Interviewer: How does a binder hold on to a largely polar loop, carrying both charges, beside a helix whose glycines offer no side chains to grasp?

Designer: That is the problem at this site on the Activator of Hsp90 ATPase homologue 1/2-like C-terminal domain-containing protein from Actinomycetota. Every structure and outcome here is computed, with no measurement behind it.

Interviewer: The target sequence is: MSTTAVEAIRKTVLVDFTPAEAFDLFTARIASWWPVRTHSYGGDDVTSVVLEPRVGGRLYEVTDKGEQDWGSVLAWEPPHRLLLDWQIGEACGTEVEVTFEPEGPGARVVLEHRGFGESDPRERYAGGWDVVLAPFVESASKKD

The starting minibinder, our first incumbent, is: SYEEERERALRQVYALRRRYWVLPELTAEEVLEEMREVIEENPRHYSTLAEEYREFRRVALGQ

The two are predicted to dock like this:
């Protein structure tokens, strides 16, 4: 028997990029779109965001004062799946899974953030992912 | 200058939003209150700042 689990956050976006292009944008090119001014420890001081492309790799921000970890890679399955141990916030032991599947000429990208305890601020993360994913979708657009 | 004032105001707004999203120092309502003050102090940039206010309210409070 278990206590009631806190519901996972699930966000689905459609992008113009193929799964491989979207995976690359989300990972290797994360610094090109991640909104560091509002979603980082360092804010305007952040000079880069790095996601190391392998199981056990780190996801972290860089400032002149060093590195600050956001999490680590639990699964690295390009171009279709990334799983992260998410460590942003105090004692947060949650997981973020991102999948990339064909949808017409582009991709359906699904982000699922799960593992919240009852005292975790789930609603803050739900709103936060809306802010984060908007520039991703914009960057994954093949427009004028 | 106009652009310098605009960037300074936006920097304040982004720092306030970060204090909610990552550095949970403020509630969403406190961020909105502080943003209203930034708007009042920067009437030349009302359109830009009001847009930021409405977007934050939408994503943080569902309004």
């Amino acid at each position: 028997m278990s206590t009631t689990a806190v519901e996972a956050i699930r966000k689905t976006v459609l992008v113009d990029f193929t799964p491989a292009e979207a995976f690359d944008l989300f990972t290797a090119r994360i610094a090109s779109w991640w909104p560091v001014r509002t979603h980082s420890y360092g804010g305007d001081d952040v000079t880069s965001v790095v996601l190391e492309p392998r199981v056990g790799g780190r996801l972290y921000e860089v400032t002149d004062k060093g590195e600050q970890d956001w999490g680590s890679v639990l699964a690295w399955e390009p171009p279709h799946r990334l799983l992260l141990d998410w460590q942003i916030g105090e004692a947060c032991g949650t997981e973020v899974e991102v999948t990339f599947e064909p949808e017409g000429p582009g991709a359906r990208v699904v982000l699922e953030h799960r593992g919240f305890g009852e005292s975790d601020p789930r609603e803050r993360y739900a709103g936060g992912w809306d802010v984060v994913l908007a520039p991703f979708v914009e960057s994954a657009s093949k427009k004028d | 200058s106009y652009e310098e004032e605009r960037e300074r105001a936006l920097r304040q707004v982004y720092a306030l939003r970060r204090r909610y999203w990552v550095l949970p120092e403020l509630t969403a309502e406190e961020v909105l209150e502080e943003m209203r003050e930034v708007i009042e102090e920067n009437p030349r940039h009302y359109s830009t700042l009001a847009e930021e206010y409405r977007e934050f309210r939408r994503v943080a409070l569902g309004q």

Each step mutates the incumbent, the best design so far. Could Pro24→Tyr cost the binder some grip?

Designer: Yes, the predicted grip loosens. This loop proline only grazes target Arg124. Tyrosine lies against target Glu90, Pro121 and Arg124 and hydrogen-bonds to Tyr125, so the contacts don't explain the loss.

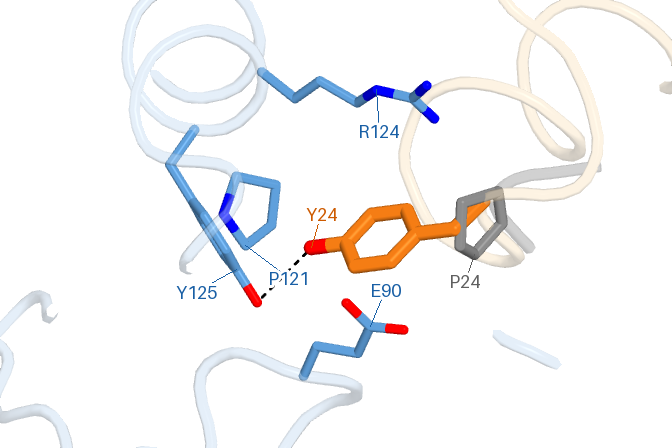
Pro24→Tyr, with the old side chain gray, the new one orange, and target Glu90, Pro121, Arg124 and Tyr125 blue. Each close-up shows one of several predicted models, with close polar atoms joined by dashes; the text follows the consensus of the predictions, so the two can differ.

Interviewer: Does Tyr20→Phe make the binder stick better?

Designer: No, predicted binding is far worse. From the first helix, Tyr20 rests against target Arg124 and hydrogen-bonds to its backbone. Phenylalanine lacks the hydroxyl and yields no reliable complex, suggesting that this bond matters here.

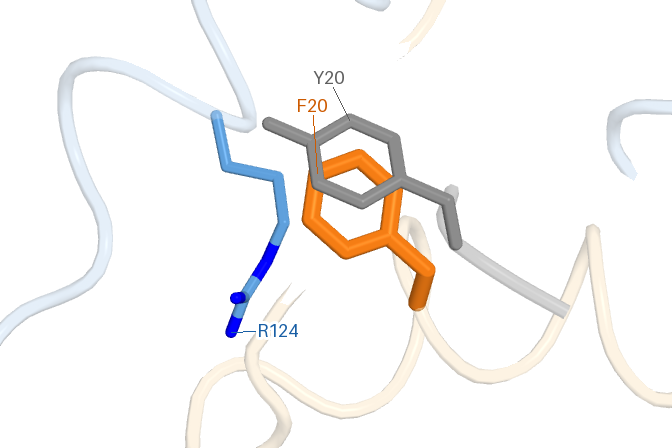
Tyr20→Phe beside target Arg124.

Interviewer: Should Trp21→Leu go into affinity maturation?

Designer: No, it seems to undermine modelled binding severely. This first-helix tryptophan spans target His39, Arg124, Gly127, Gly128 and Val131. Glycines expose a flat surface that suits a broad ring. Leucine probably covers too little, and no convincing fit emerges.

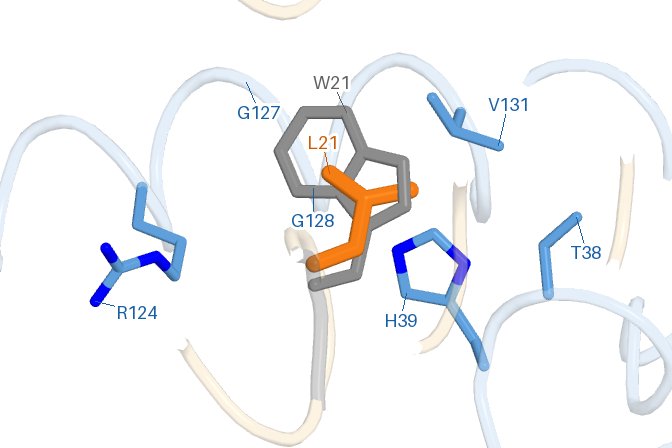
Trp21→Leu overlaid on the incumbent's pose, near target His39, Gly127 and Gly128.

Interviewer: Could Trp21→Thr + Val59→Tyr weaken the hold?

Designer: Yes, the computed hold weakens sharply, leaving the binder's placement uncertain. Val59, on the third helix, shares target Val131 with Trp21. Losing the tryptophan ring is a likely cause, but the effects can't be separated.

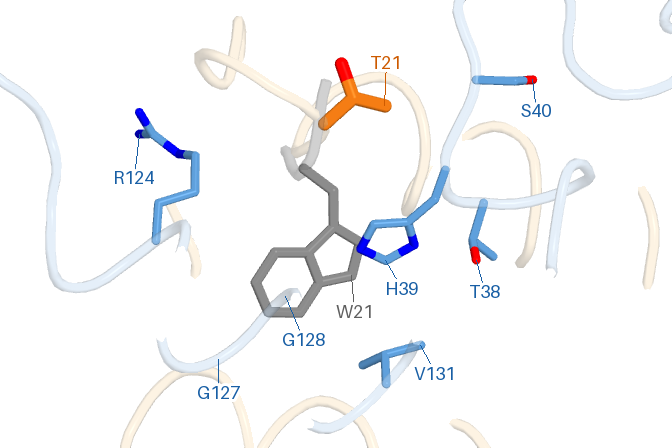
Trp21→Thr overlaid on the incumbent's pose, near target His39, Arg124 and Val131.

Interviewer: Does Glu7→Ile + Val59→Thr improve binding?

Designer: No, it is predicted to be much worse, with no dependable arrangement. Isoleucine cannot keep the first helix's salt bridge to target Arg37, and threonine brings a hydroxyl to the nonpolar contact with target Val131. Either could hurt.

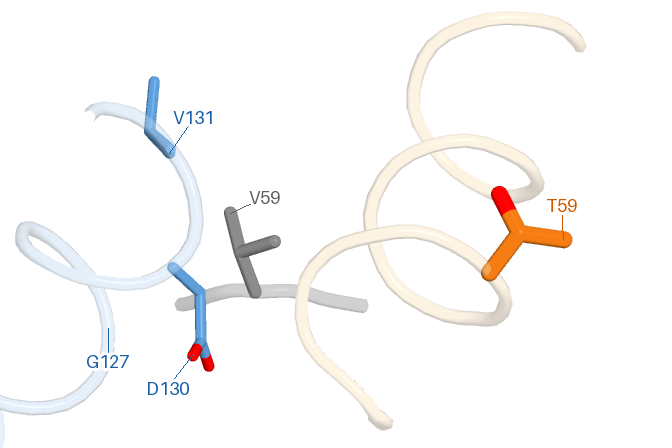
Val59→Thr overlaid on the incumbent's pose, near target Gly127, Asp130 and Val131.

Interviewer: Is Arg17→Lys + Arg18→Gly worth carrying forward?

Designer: No, expected binding falls steeply, and the docking becomes uncertain. Both first-helix arginines touch target Thr38, and Arg18 also reaches target Gly43. Glycine removes that reach and may destabilize the helix, though lysine could share the blame.

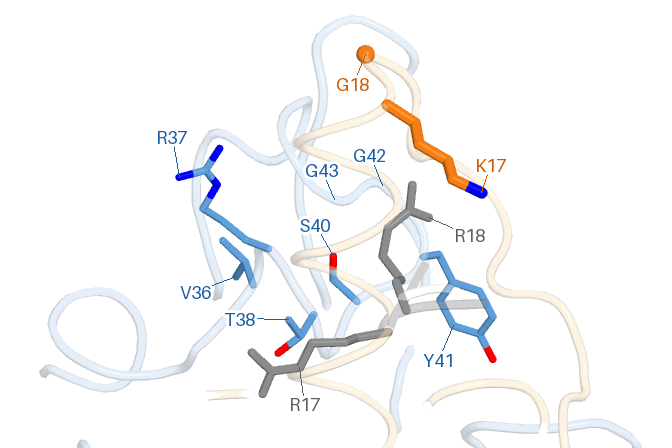
Arg17→Lys + Arg18→Gly overlaid on the incumbent's pose, near target Thr38 and Gly43.

Interviewer: Might Arg18→Gln + Tyr20→Arg loosen the grip?

Designer: Yes, drastically in the prediction, which finds no settled complex. The pair alters contacts with target Thr38 and Gly43 in the loop and Arg124 in the helix, perhaps disturbing both footholds.

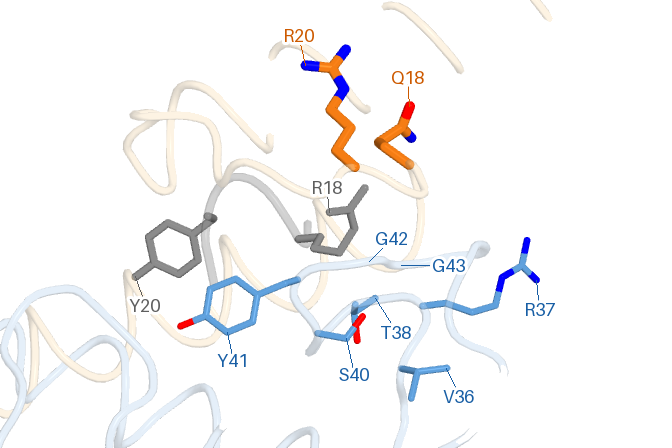
Arg18→Gln + Tyr20→Arg overlaid on the incumbent's pose, near target Thr38, Tyr41 and Gly43.

Interviewer: Does the binder stick better with Glu7→Arg + Val22→Gln?

Designer: No, modelled binding is far poorer, without a credible fit. Arginine would face a like charge in target Arg37. Val22, ending the first helix, nestles among target His39, Ser40, Tyr41 and Ile88, where glutamine may be too long and polar. Neither effect is isolated.

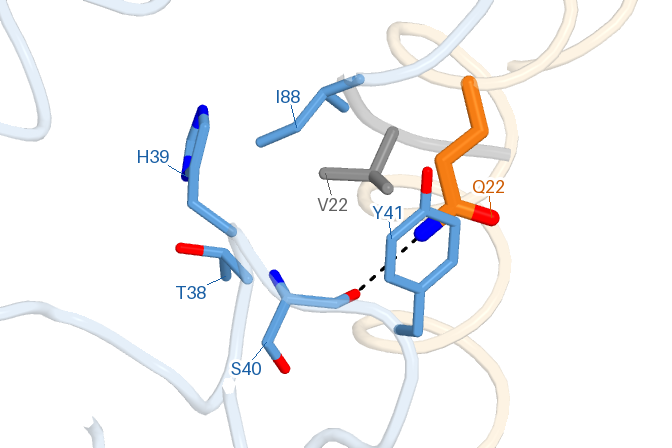
Val22→Gln among target His39, Ser40, Tyr41 and Ile88.

Interviewer: Does Tyr20→Gln belong in the maturation round?

Designer: No, it seems to damage computed binding badly, and the placement is unreliable. Glutamine can form hydrogen bonds, so the contact with target Arg124 may need tyrosine's ring and hydroxyl together.

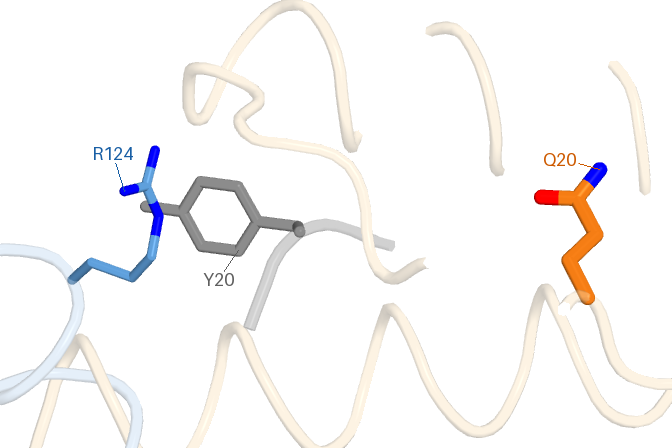
Tyr20→Gln overlaid on the incumbent's pose, beside target Arg124.

Interviewer: Could Arg17→Leu cost some grip?

Designer: No, the predicted grip tightens greatly, and this replaces the starting design as incumbent. Leucine still touches target Thr38, while binder Arg18 gains a hydrogen bond to target Arg37's backbone and binder Val59 meets target Gly127. Removing a positive charge from an arginine-rich helix may help it settle.

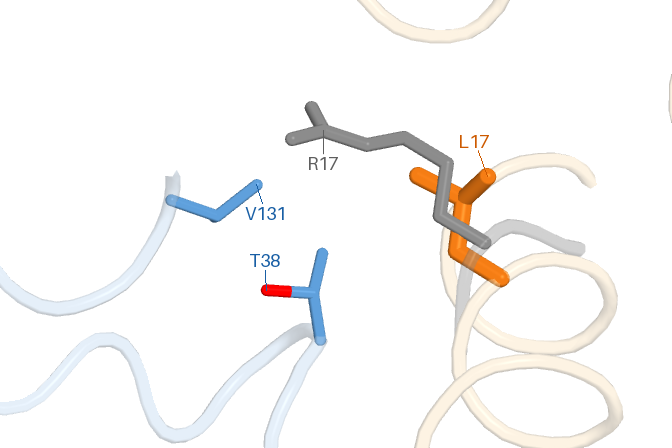
Arg17→Leu with target Thr38 and Val131.

Interviewer: Does adding Tyr14→Asn help it stick?

Designer: No, expected binding is much weaker, with no trustworthy docking. Tyr14, on the first helix, lies across target Arg37 and Thr38, a surface that asparagine is probably too small to cover.

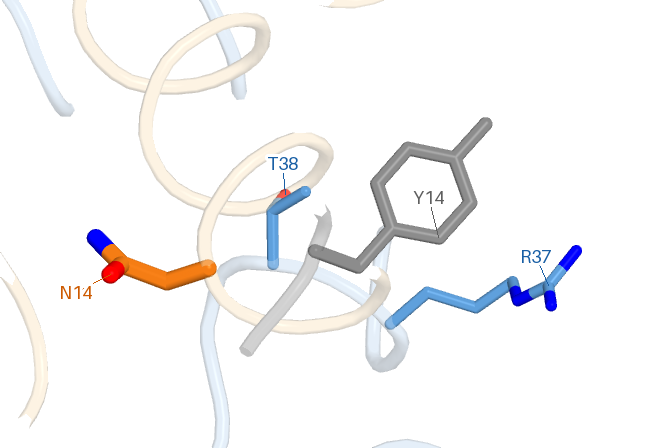
Tyr14→Asn overlaid on the incumbent's pose, near target Arg37 and Thr38.

Interviewer: Should Trp21→Asn go forward?

Designer: No, modelled binding suffers heavily, and no clear complex emerges. A small polar amide presumably cannot replace a ring stretching from target His39 to Val131.

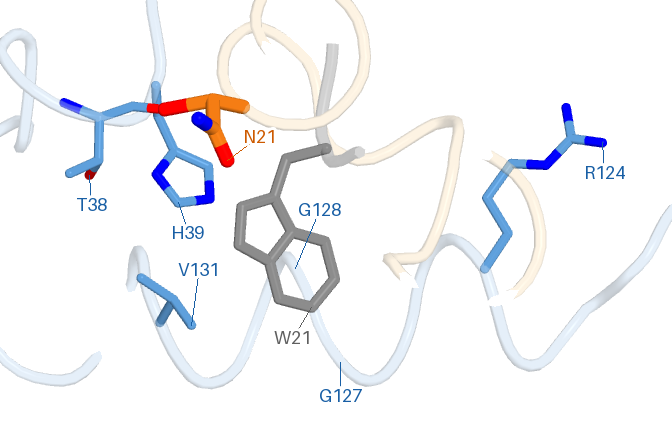
Trp21→Asn near target His39, Gly127, Gly128 and Val131.

Interviewer: Could Tyr14→Phe weaken the hold?

Designer: No, the predicted hold stays about the same, and the incumbent keeps tyrosine. Phenylalanine also covers target Arg37 and Thr38, so here, unlike at binder position 20, the hydroxyl looks dispensable.

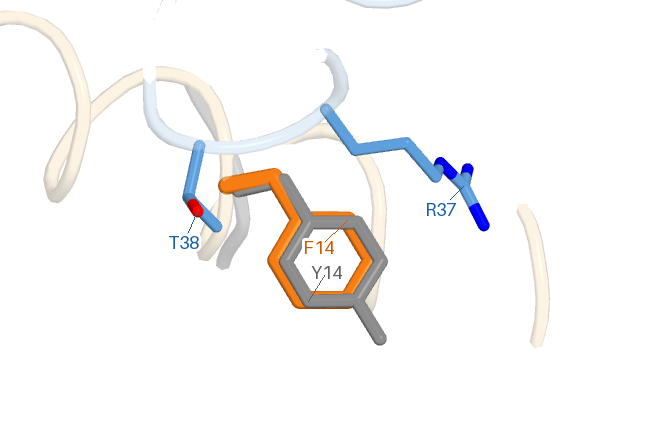
Tyr14→Phe beside target Arg37 and Thr38.

Interviewer: Does Leu17→Gln make it stick better?

Designer: Yes, computed binding improves, giving a new incumbent. Glutamine keeps the contact with target Thr38. Binder Arg11 now leans on target Asp44 and binder Arg18 hydrogen-bonds to target Ser40's backbone, although binder Val59 leaves target Gly127. Since leucine and glutamine both beat arginine, neutrality may matter more than hydrophobicity.

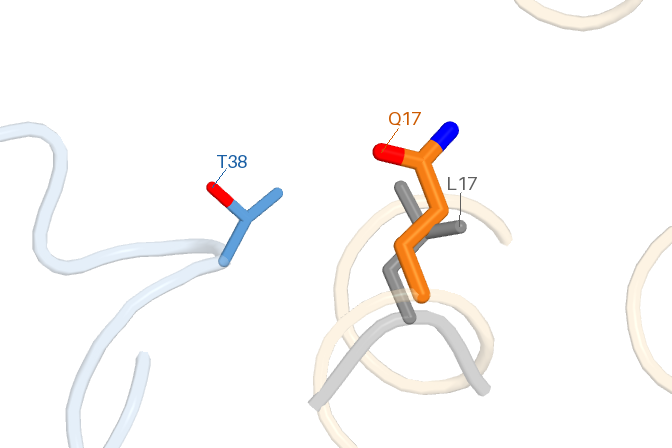
Leu17→Gln beside target Thr38.

Interviewer: Is Val22→Pro one for affinity maturation?

Designer: No, it seems to erode predicted binding severely, leaving no assured fit. In this incumbent, valine sits against target His39, Ser40 and Tyr41. Proline lacks a backbone amide hydrogen and may distort the helix end facing them.

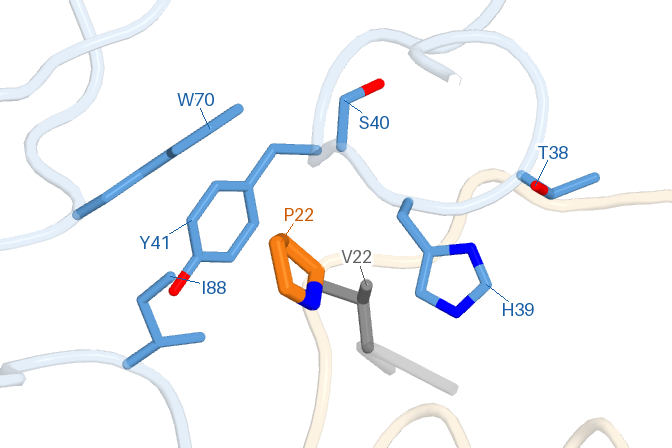
Val22→Pro near target His39, Ser40, Tyr41 and Ile88.

Interviewer: Might Trp21→Gln loosen the grip?

Designer: Yes, the modelled grip is far looser and the binding position unresolved. Glutamine is longer than asparagine but still offers no broad face for target Gly127 and Gly128, which probably explains it.

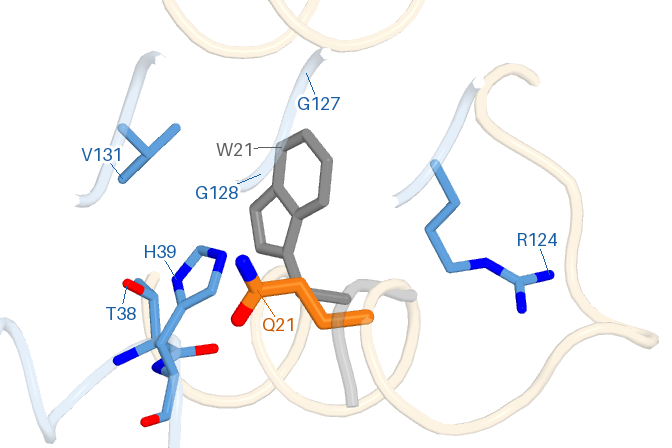
Trp21→Gln overlaid on the incumbent's pose, near target His39, Gly127 and Gly128.

Interviewer: With binder Gln17 in place, does Trp21→Leu improve binding?

Designer: No, it is again predicted to be far worse, without a reliable complex. Hydrophobicity alone appears insufficient between target His39 and the glycines, even in this background.

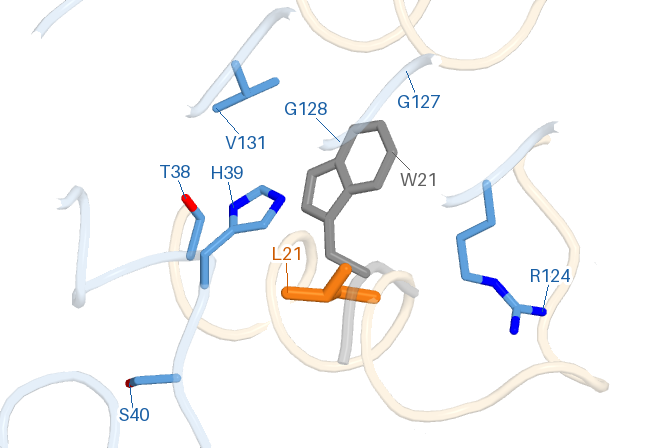
Trp21→Leu overlaid on the incumbent's pose, near target His39, Arg124 and Val131.

Interviewer: Should Pro24→Asp + Val59→Ala be carried forward?

Designer: Yes, the pair seems to boost computed binding and becomes the incumbent. Proline at this stage touches target Glu90, whereas aspartate rests against target Arg124 and forms a salt bridge with it. Alanine only skims target Gly127 and Val131, and binder Arg18 trades its backbone partner, target Ser40, for Tyr41. The salt bridge is a plausible cause, but neither mutation appears alone.

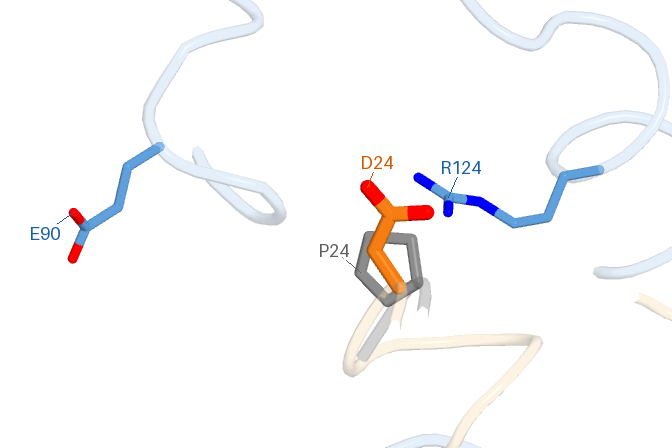
Pro24→Asp with target Glu90 and Arg124.

Interviewer: Which design comes out best overall?

Designer: The one carrying Arg17→Gln + Pro24→Asp + Val59→Ala. It is predicted to bind far better than the start, with a confidently modelled interface.

Its sequence is: SYEEERERALRQVYALQRRYWVLDELTAEEVLEEMREVIEENPRHYSTLAEEYREFRRAALGQ

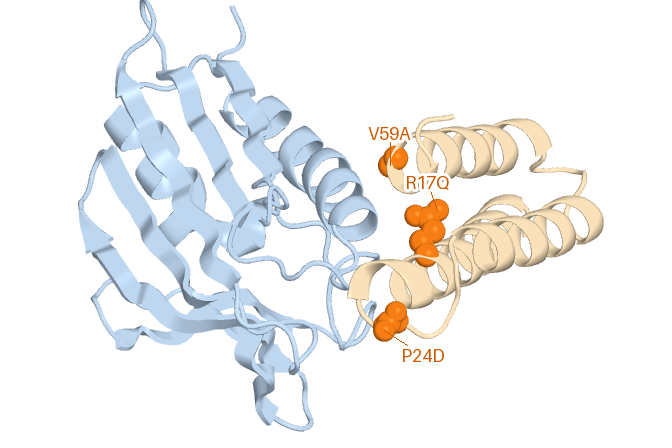
The final complex, with the target pale blue, the binder pale orange and side chains that differ from the start as orange spheres.

Interviewer: What does this target want from a binder?

Designer: The predictions favor an interface carried by the first helix and the loop after it. They favor Trp21 over the target's helical glycines, Tyr20 beside target Arg124, and either tyrosine or phenylalanine at position 14 across target Arg37 and Thr38. Position 17 does better uncharged, with glutamine the best of those tried, and compact Val22 suits the target's loop.

The favored design also pairs Glu7 with target Arg37 and Asp24 with target Arg124, bonds Arg18 to the target loop's backbone, and tolerates alanine at 59, though the evidence for each comes from paired mutations. Binder Arg11 and Leu23 touch target Asp44 and Tyr41 respectively but go untested.

The predictions argue against smaller side chains at 21, phenylalanine or glutamine at 20, asparagine at 14, proline at 22 and tyrosine at 24, where extra contact does not bring better modelled binding.